# Fitting a minibinder to a bacterial nicotinate-nucleotide adenylyltransferase

An exposed β-strand poses a chemical problem for a binder. Its backbone offers hydrogen bonds, but water already satisfies them, so a partner must match their geometry while also accommodating the mixture of charged, polar and greasy side chains nearby. Here the strand belongs to a bacterial nicotinate-nucleotide adenylyltransferase, and the partner is a 69-residue minibinder. Every structure and binding effect described is computed, and none has been measured.

Target sequence: MKKTIIGLFLLVLSFQMNSQTIALPDTFISLNYEYLEALEIDNEPLRVKKLEKTVLNYNNKEIADLCDTDKDVVNVSFYVDNCNIIASYDKNGKIIKTIEKYNNVRLPLSVMQAIAKQYPDCGIVEDVYLVKYQSNNNTVRKEYKVKIKSKDEILTVKTNEKGDFI

Starting binder: EVYRFRTRDFAELIRALRERGLDEPAAAVEAYERDPDVLPAALASPDWRWISRQSADGWYDLRISRRPR

Backbone model:
Amino acid sequence: MKKTIIGLFLLVLSFQMNSQTIALPDTFISLNYEYLEALEIDNEPLRVKKLEKTVLNYNNKEIADLCDTDKDVVNVSFYVDNCNIIASYDKNGKIIKTIEKYNNVRLPLSVMQAIAKQYPDCGIVEDVYLVKYQSNNNTVRKEYKVKIKSKDEILTVKTNEKGDFI
Amino acid sequence: EVYRFRTRDFAELIRALRERGLDEPAAAVEAYERDPDVLPAALASPDWRWISRQSADGWYDLRISRRPR
């Protein structure tokens, strides 16, 4: 009896790729892993992360039911609390493109420092965070449009996530 | 309620939306046509959900509906 139980236990471990420490992703996570990794979702503000996870978990059956051919693209709008994503999926539910817009997110330190250095006497009034993802070249563009006030003058400046002015 | 549109021409889509009194969705299509990288106010609305299908032969099928609570 003891040997039979040990044999079944070892069989299960072998089925898991003969790894002592491997965590195997499921099929769904593997399909959109590039999106998850490219956006660095775990590093995003909570508001952004919540909506991006909704895009990641969108129902693939609904997408497949809308498609007639393998080349069809399905676009879905997502909205919560002035946070917006338009996501494009292929018929299998792979995320091929996203456009995201968020009002008044907390700016990264790099962006705040760049603005403070270039505009030392200005206050930040509001910001818009824009994110674009494309799967074909696995690229993410992150942009901050920041409205600043100096005395009675209002300026809009643009930076990337590293604080480089655009 | 789900509104369905099929078109190859966004100007035609905008007119069809307005004829049904769907002015907010129509303004959203106009803004998107001018600048696809700018999310229009209608897509920011809590009231409207957009699903569209673009076929390889250039047809655009739009479904819009009010968001569930």

In the starting model, the binder's second strand pairs with the target's, joining binder W50, S52 and Q54 to target S77, N75 and V73 through backbone hydrogen bonds. Binder R49 and R53 form salt bridges with target carboxylates, while binder A44, P46 and R67 meet the surface around target Y79 and N84.

All substitutions are in the binder. Each variant is built from the best design so far and compared with it by a score of predicted binding.

## Variant 1: F10→P, E33→L, Q54→R and S65→A

Of these binder residues, only Q54 has lasting contacts, bonding to target V73 through its backbone and to target N75 through its side chain. F10 and E33 sit in the two helices, and S65 in the third strand.

The variant is inferior by the score, and the starting design stays. No reliable bound arrangement is predicted. Proline lacks an amide hydrogen and may disturb the first helix, though any of the four substitutions could contribute.

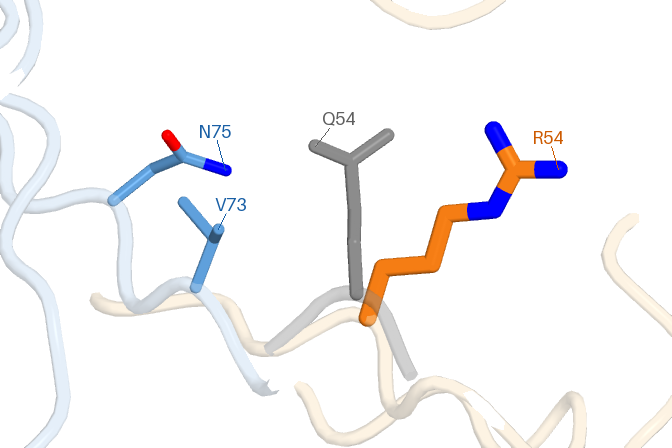
Q54→R beside target V73 and N75, with the old side chain gray, the new one orange and target residues blue. Throughout, dashed lines are the polar contacts of just the one model drawn; the text counts only contacts that most of the models share.

## Variant 2: A44→F, W48→Y, R53→N and Q54→M

Binder A44 rests against target N84, and W48 grazes target S77. Next to Q54, binder R53 bonds to the backbone of target L66 and forms salt bridges with target D68 and D72.

By the score, this combination is inferior. F44 reaches target N84, I85, I86 and K101, and Y48 still grazes S77. However, N53 merely leans on target D72, and M54 loses the hydrogen bonds of its predecessor. The added nonpolar contact probably fails to repay the lost charge pairing and strand bonding.

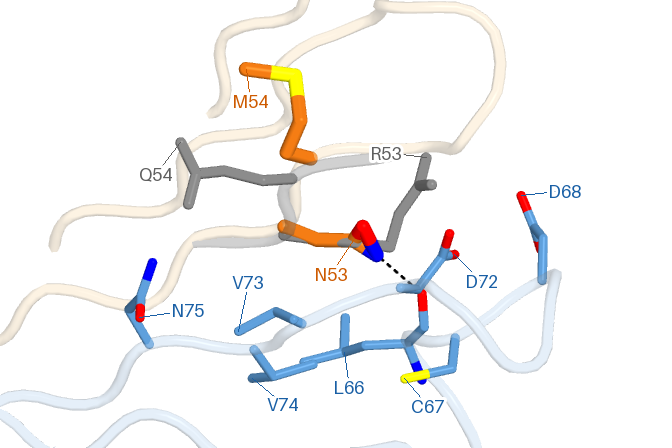
R53→N and Q54→M near target L66, D68, D72, V73 and N75.

## Variant 3: R20→A and Q54→T

Binder R20 lies in the first helix, clear of the target. Q54 still holds target V73 and N75.

The score is essentially unchanged, so the starting design is retained. T54 keeps the backbone bond to V73 but makes none to N75. Threonine suits β-strands, and the result suggests that the backbone bond matters more here than the glutamine's side-chain bond.

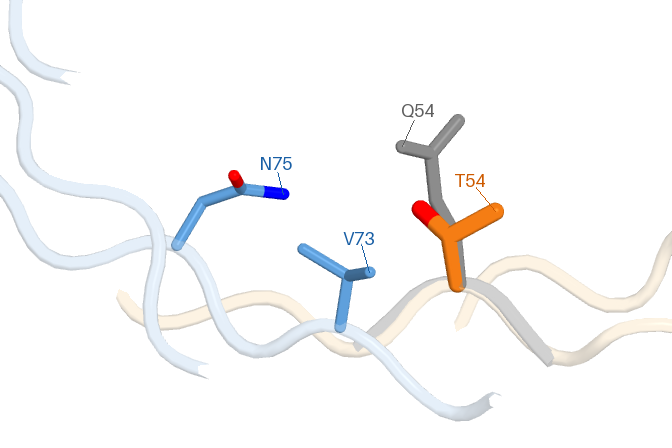
Q54→T beside target V73 and N75, with the old binder laid onto the new pose.

## Variant 4: R20→A, D37→N, R49→A and D61→L

Binder R49, in the second strand, hydrogen-bonds to target Y58 and pairs with target E62. Loop residue D37 brushes target K132, while R20 and the third strand's D61 make no persistent contact.

This variant is superior by the score and becomes the best design so far, carrying all four substitutions forward. A49 only grazes target S77, and the other new residues stay off the target. Binder R63 now takes over the salt bridge with target E62, binder L62 replaces R63 against target L66, and binder S55 bonds to target D72. The gain may come from this rearrangement, although no single substitution can be credited.

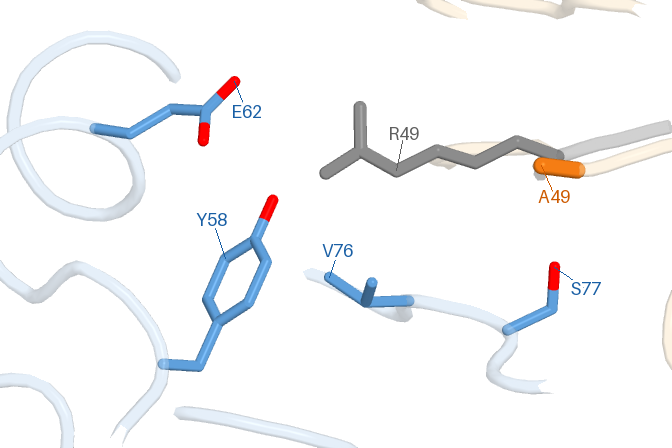
R49→A near target Y58, E62, V76 and S77.

## Variant 5: L43→I, I51→Y, Q54→V and R63→Y

Binder L43 lies against target I86, and I51 against target L66 and V76. Q54 now bonds only to the backbone of target V73, and R63 pairs with target E62.

The result is far inferior by the score, with no dependable model of the complex. Tyrosine may be too bulky for the space at position 51, and at position 63 it cannot form a salt bridge. The two β-branched replacements could also play a part.

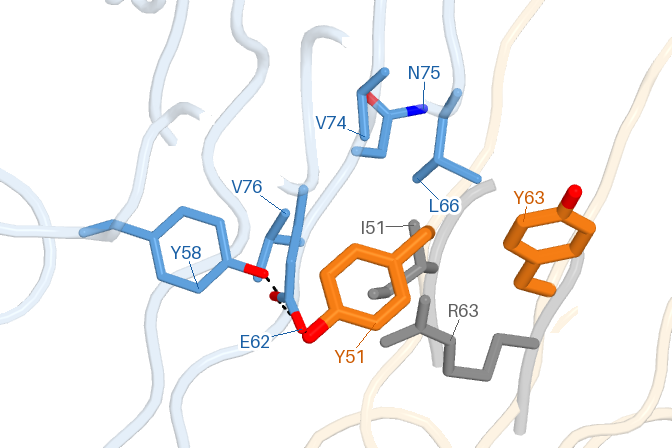
I51→Y and R63→Y near target Y58, E62, L66 and V76.

## Variant 6: L43→F and R67→K

Binder L43 contacts target I86 from a loop. R67, near the binder's C-terminus, hydrogen-bonds to both backbone and side chain of target S77 and lies against target Y79.

The score marks the pair as far inferior, and the prediction cannot place the binder convincingly. Lysine preserves charge but lacks arginine's flat group with several hydrogen-bond donors. Phenylalanine, meanwhile, may crowd a space that fits leucine.

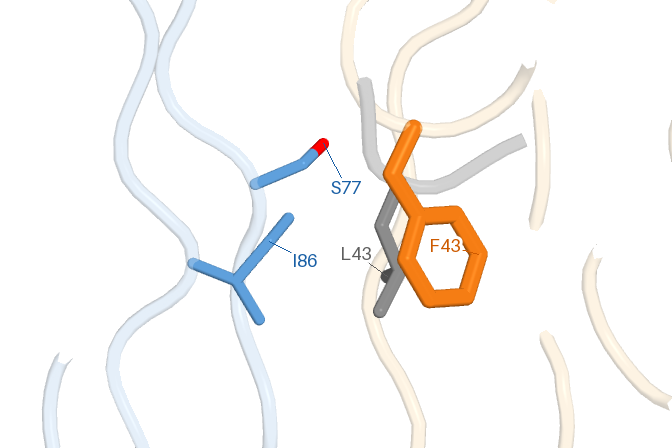
L43→F near target S77 and I86.

## Variant 7: R8→N and E12→A

Binder R8 sits in a loop and E12 in the first helix. Neither has a lasting contact with the target.

The variant proves superior by the score, and both substitutions join the best design so far. N8 and A12 also remain away from the target, so contacts do not explain the gain. Alanine's preference for helices might help the binder's own fold.

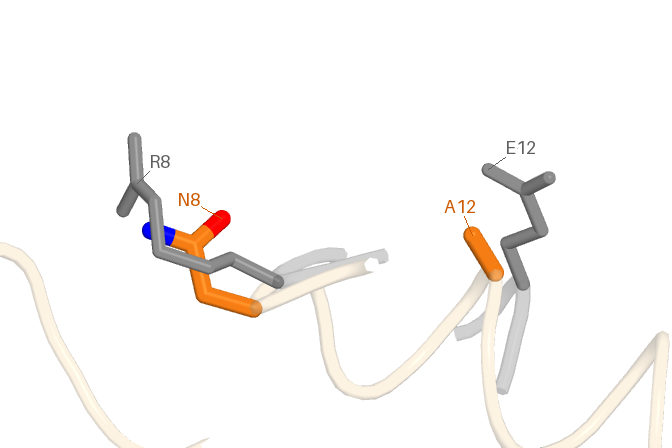
R8→N and E12→A, with no target residue close enough to be drawn.

## Variant 8: L43→Y and R67→A

Binder L43 still meets target I86, while R67 bonds to target S77 and rests on target Y79.

This pair is far inferior by the score and yields no trustworthy pose. As in variant 6, an aromatic ring at position 43 accompanies removal of the arginine, so the two effects cannot be separated. Alanine could replace neither the arginine's hydrogen bonding nor its broad contact.

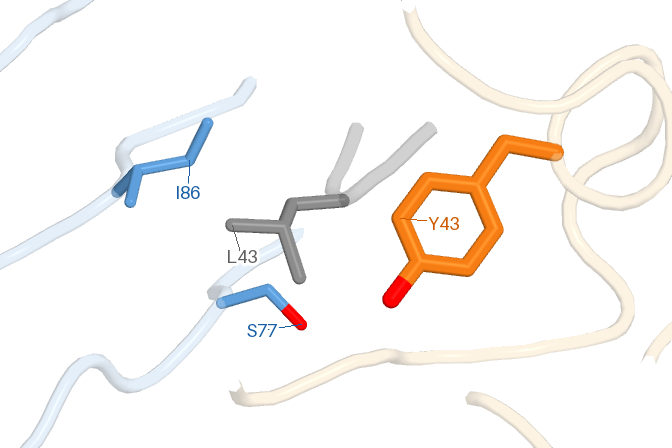
L43→Y near target S77 and I86, with the variant laid onto the earlier design's pose.

## Variant 9: A44→Q and S55→K

These binder residues lie at opposite ends of the interface. A44 touches target N84, and S55 hydrogen-bonds to target D72.

By the score the variant is far inferior, and its placement on the target is uncertain. Lysine might seem a natural partner for aspartate, but it may be too long to reproduce serine's close bond. The glutamine could equally be responsible.

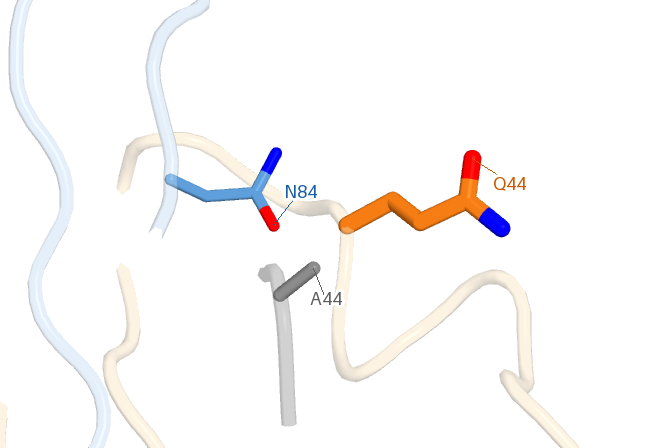
A44→Q beside target N84, with the variant laid onto the earlier design's pose.

## Variant 10: A41→P and R53→K

Binder A41 is a loop residue without a steady partner. R53 bonds to the backbone of target L66 and both touches and forms salt bridges with target D68 and D72.

The score finds this variant superior, and it becomes the best design so far with both substitutions. K53 preserves the hydrogen bond and both salt bridges. P41 stays off the target, but binder L43 gains contact with target N84 and I99 as binder A44 leaves N84. Proline may stiffen the loop in a shape that seats the leucine better, though its effect is not isolated from that of the lysine.

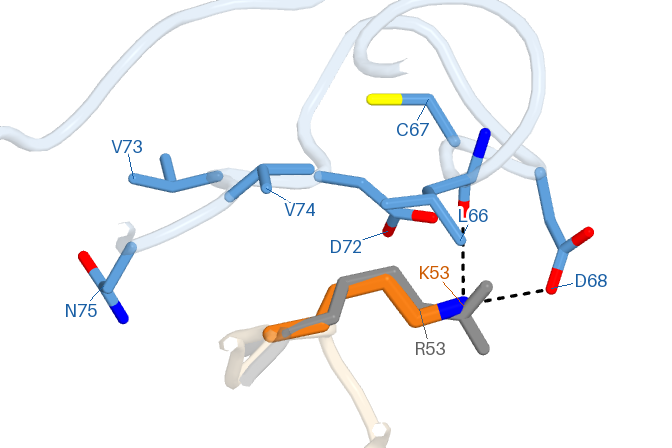
R53→K among target residues including L66, D68 and D72.

## Variant 11: P46→D, K53→Y, Q54→N and S55→N

Binder P46 rests on target Y79. K53, Q54 and S55 hold the other end of the site, through target L66, D68, D72 and V73.

The outcome is far inferior by the score, and no credible complex emerges. Tyrosine removes the positive charge facing two aspartates, while aspartate puts a charge where proline met an aromatic ring. Both are plausible costs, alongside any from the asparagines.

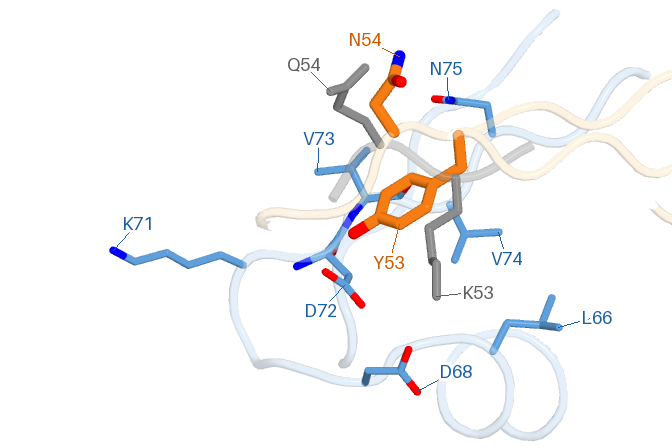
K53→Y and Q54→N near target D68, D72, V73 and N75, with the variant laid onto the earlier design's pose.

## Variant 12: P40→A and L62→M

In the best design so far, binder P40 nestles against target I86 and I99. Binder L62 reaches target L66 from the third strand.

Modest as they look, these substitutions leave the design far inferior by the score. Neither A40 nor M62 keeps its contacts. Binder L43 loses target N84 and I99, A44 returns to N84, and binder S55 releases target D72. The proline and leucine may help position their neighbors as well as supplying nonpolar surface.

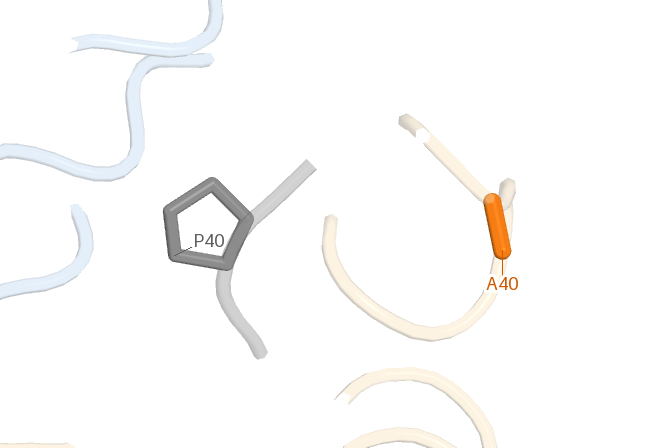
P40→A, with the old binder laid onto the new pose and no target residue close enough to be drawn.

## Variant 13: L39→G and S52→A

Binder L39 leans on target K101. S52, midway along the paired strand, bonds to target N75 through both backbone and side chain.

The variant scores as far inferior. A52 keeps only the backbone bond, and G39 loses touch with the target. Binder L43 leaves target N84, I86 and I99 and makes a backbone bond to target S77, while A44 meets N84 again. Glycine's flexibility may unseat the loop, with the missing serine hydroxyl a possible further cost.

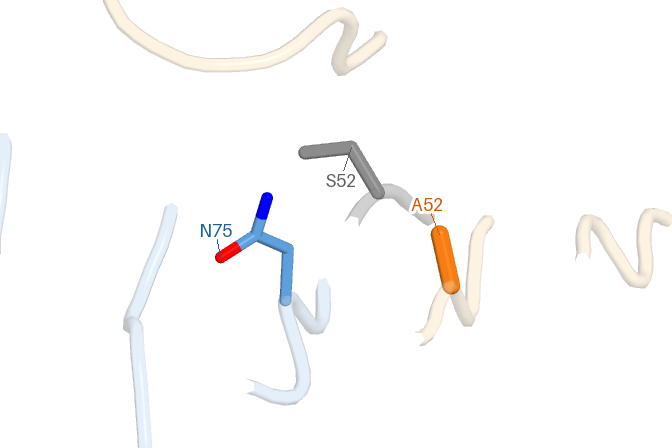
S52→A beside target N75.

## Variant 14: S55→N and R63→I

Binder S55 hydrogen-bonds to target D72, and R63 supplies the salt bridge to target E62.

Judged by the score, the pair is far inferior. N55 only skims target D68 and D72, and I63 only skims target L66. Binder L62 also loses L66, although K53 gains contact with target V74. Giving up polar bonds to two carboxylates is a likely reason for the decline.

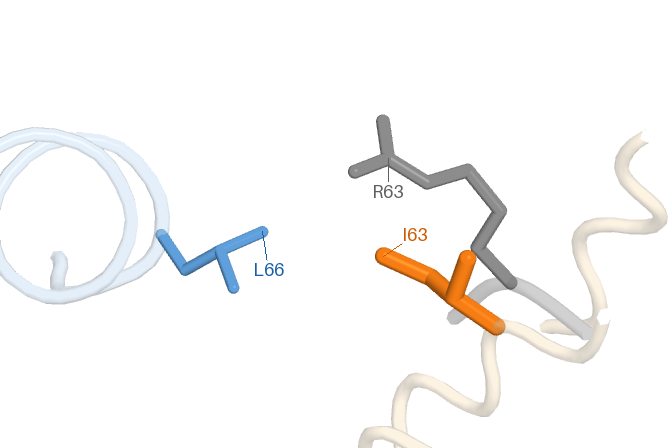
R63→I near target L66, with the old binder laid onto the new pose.

## Variant 15: L39→F, P46→R, W50→L and R63→L

Binder L39 and P46 contact target K101 and Y79, respectively. W50 bonds through its backbone to target S77, and R63 pairs with target E62.

This set is far inferior by the score, and the prediction settles on no firm pose. Leucine cannot maintain the salt bridge at position 63. It could make the backbone bonds at position 50, but the tryptophan may also support the binder's fold. With two loop residues changed as well, the cause remains open.

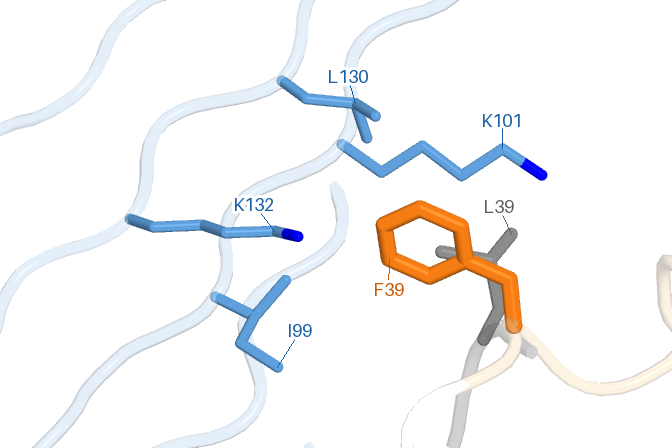
L39→F near target I99, K101, L130 and K132, with the variant laid onto the earlier design's pose.

## Variant 16: A42→F and I51→V

Binder A42 lightly touches target S77 and I86 from the loop. I51 sits against target V76.

The score places the variant as inferior. V51 still reaches V76, but F42 finds no lasting partner. Binder R63 gains a bond to target Y58, while L43 loses target N84 and S55 loses target D72. A smaller strand residue or a bulkier loop residue may alter how the binder sits.

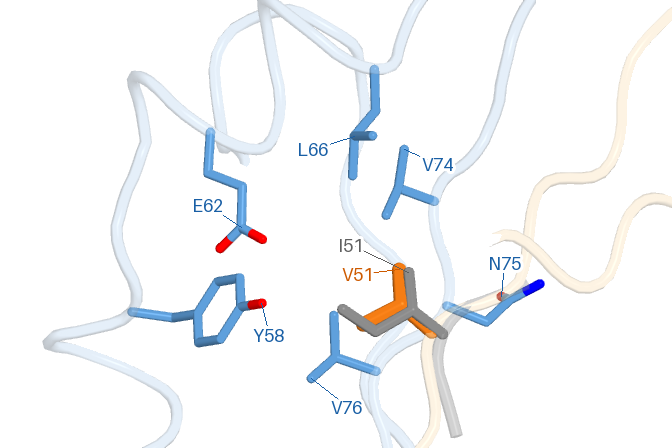
I51→V near target L66, V74 and V76.

## Variant 17: L39→I and Q54→N

Binder L39 rests against target K101, and Q54 makes its backbone bond to target V73.

The variant is inferior by the score. I39 retains K101, and N54 keeps V73 while adding a hydrogen bond to target N75. The binder's pose shifts, but the local contacts do not explain the loss. An extra hydrogen bond need not improve predicted binding.

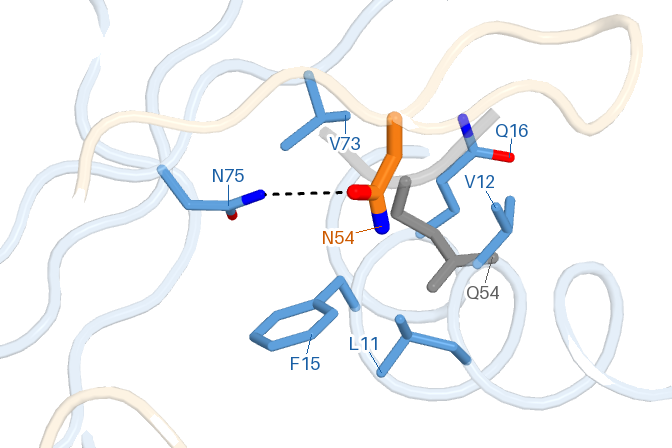
Q54→N near target V73 and N75, with the old binder laid onto the new pose.

## The resulting design

The best design overall is variant 10, which carries R8→N, E12→A, R20→A, D37→N, A41→P, R49→A, R53→K and D61→L. It is far superior to the start by the score, and its interface is predicted with confidence. Of the new residues, only K53 holds the target directly, so much of the gain appears to be indirect.

Final binder: EVYRFRTNDFAALIRALREAGLDEPAAAVEAYERDPNVLPPALASPDWAWISKQSADGWYLLRISRRPR

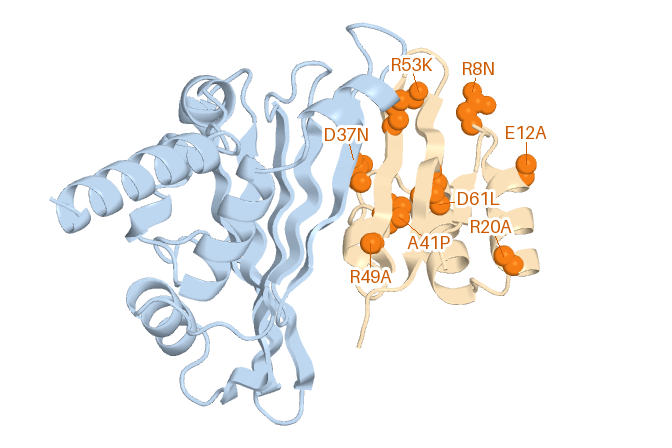
The final complex, with the target pale blue, the binder pale orange and side chains that differ from the start as orange spheres.

## What this target wants from a binder

The predictions favor a strand that pairs with target S77, N75 and V73 through binder positions 50, 52 and 54. Along it, they favor tryptophan at 50, isoleucine at 51 against target V76, and serine at 52 to bond with N75. Glutamine at 54 is retained, although threonine appears tolerable.

The target's acidic residues are best met by a positive side chain at binder position 53 for D68 and D72, a small hydroxyl at 55 for D72, and arginine at 63 for E62. With that arginine engaged, the one at 49 appears dispensable. Binder R67 serves target S77, F78 and Y79.

Nonpolar contact comes from binder L39, P40 and L43 over target N84, I86, I99 and K101, with proline at 41 possibly bracing the loop. Binder P46 covers target Y79, and binder L62 covers target L66.

Because the substitutions come in groups, the cautions apply to patterns more than to single residues. The predictions disfavor variants that remove the charge at 53 or 63, lengthen serine 55, replace arginine 67, or load the loop at positions 39 to 44 with aromatic rings or strip it of its leucine and proline side chains.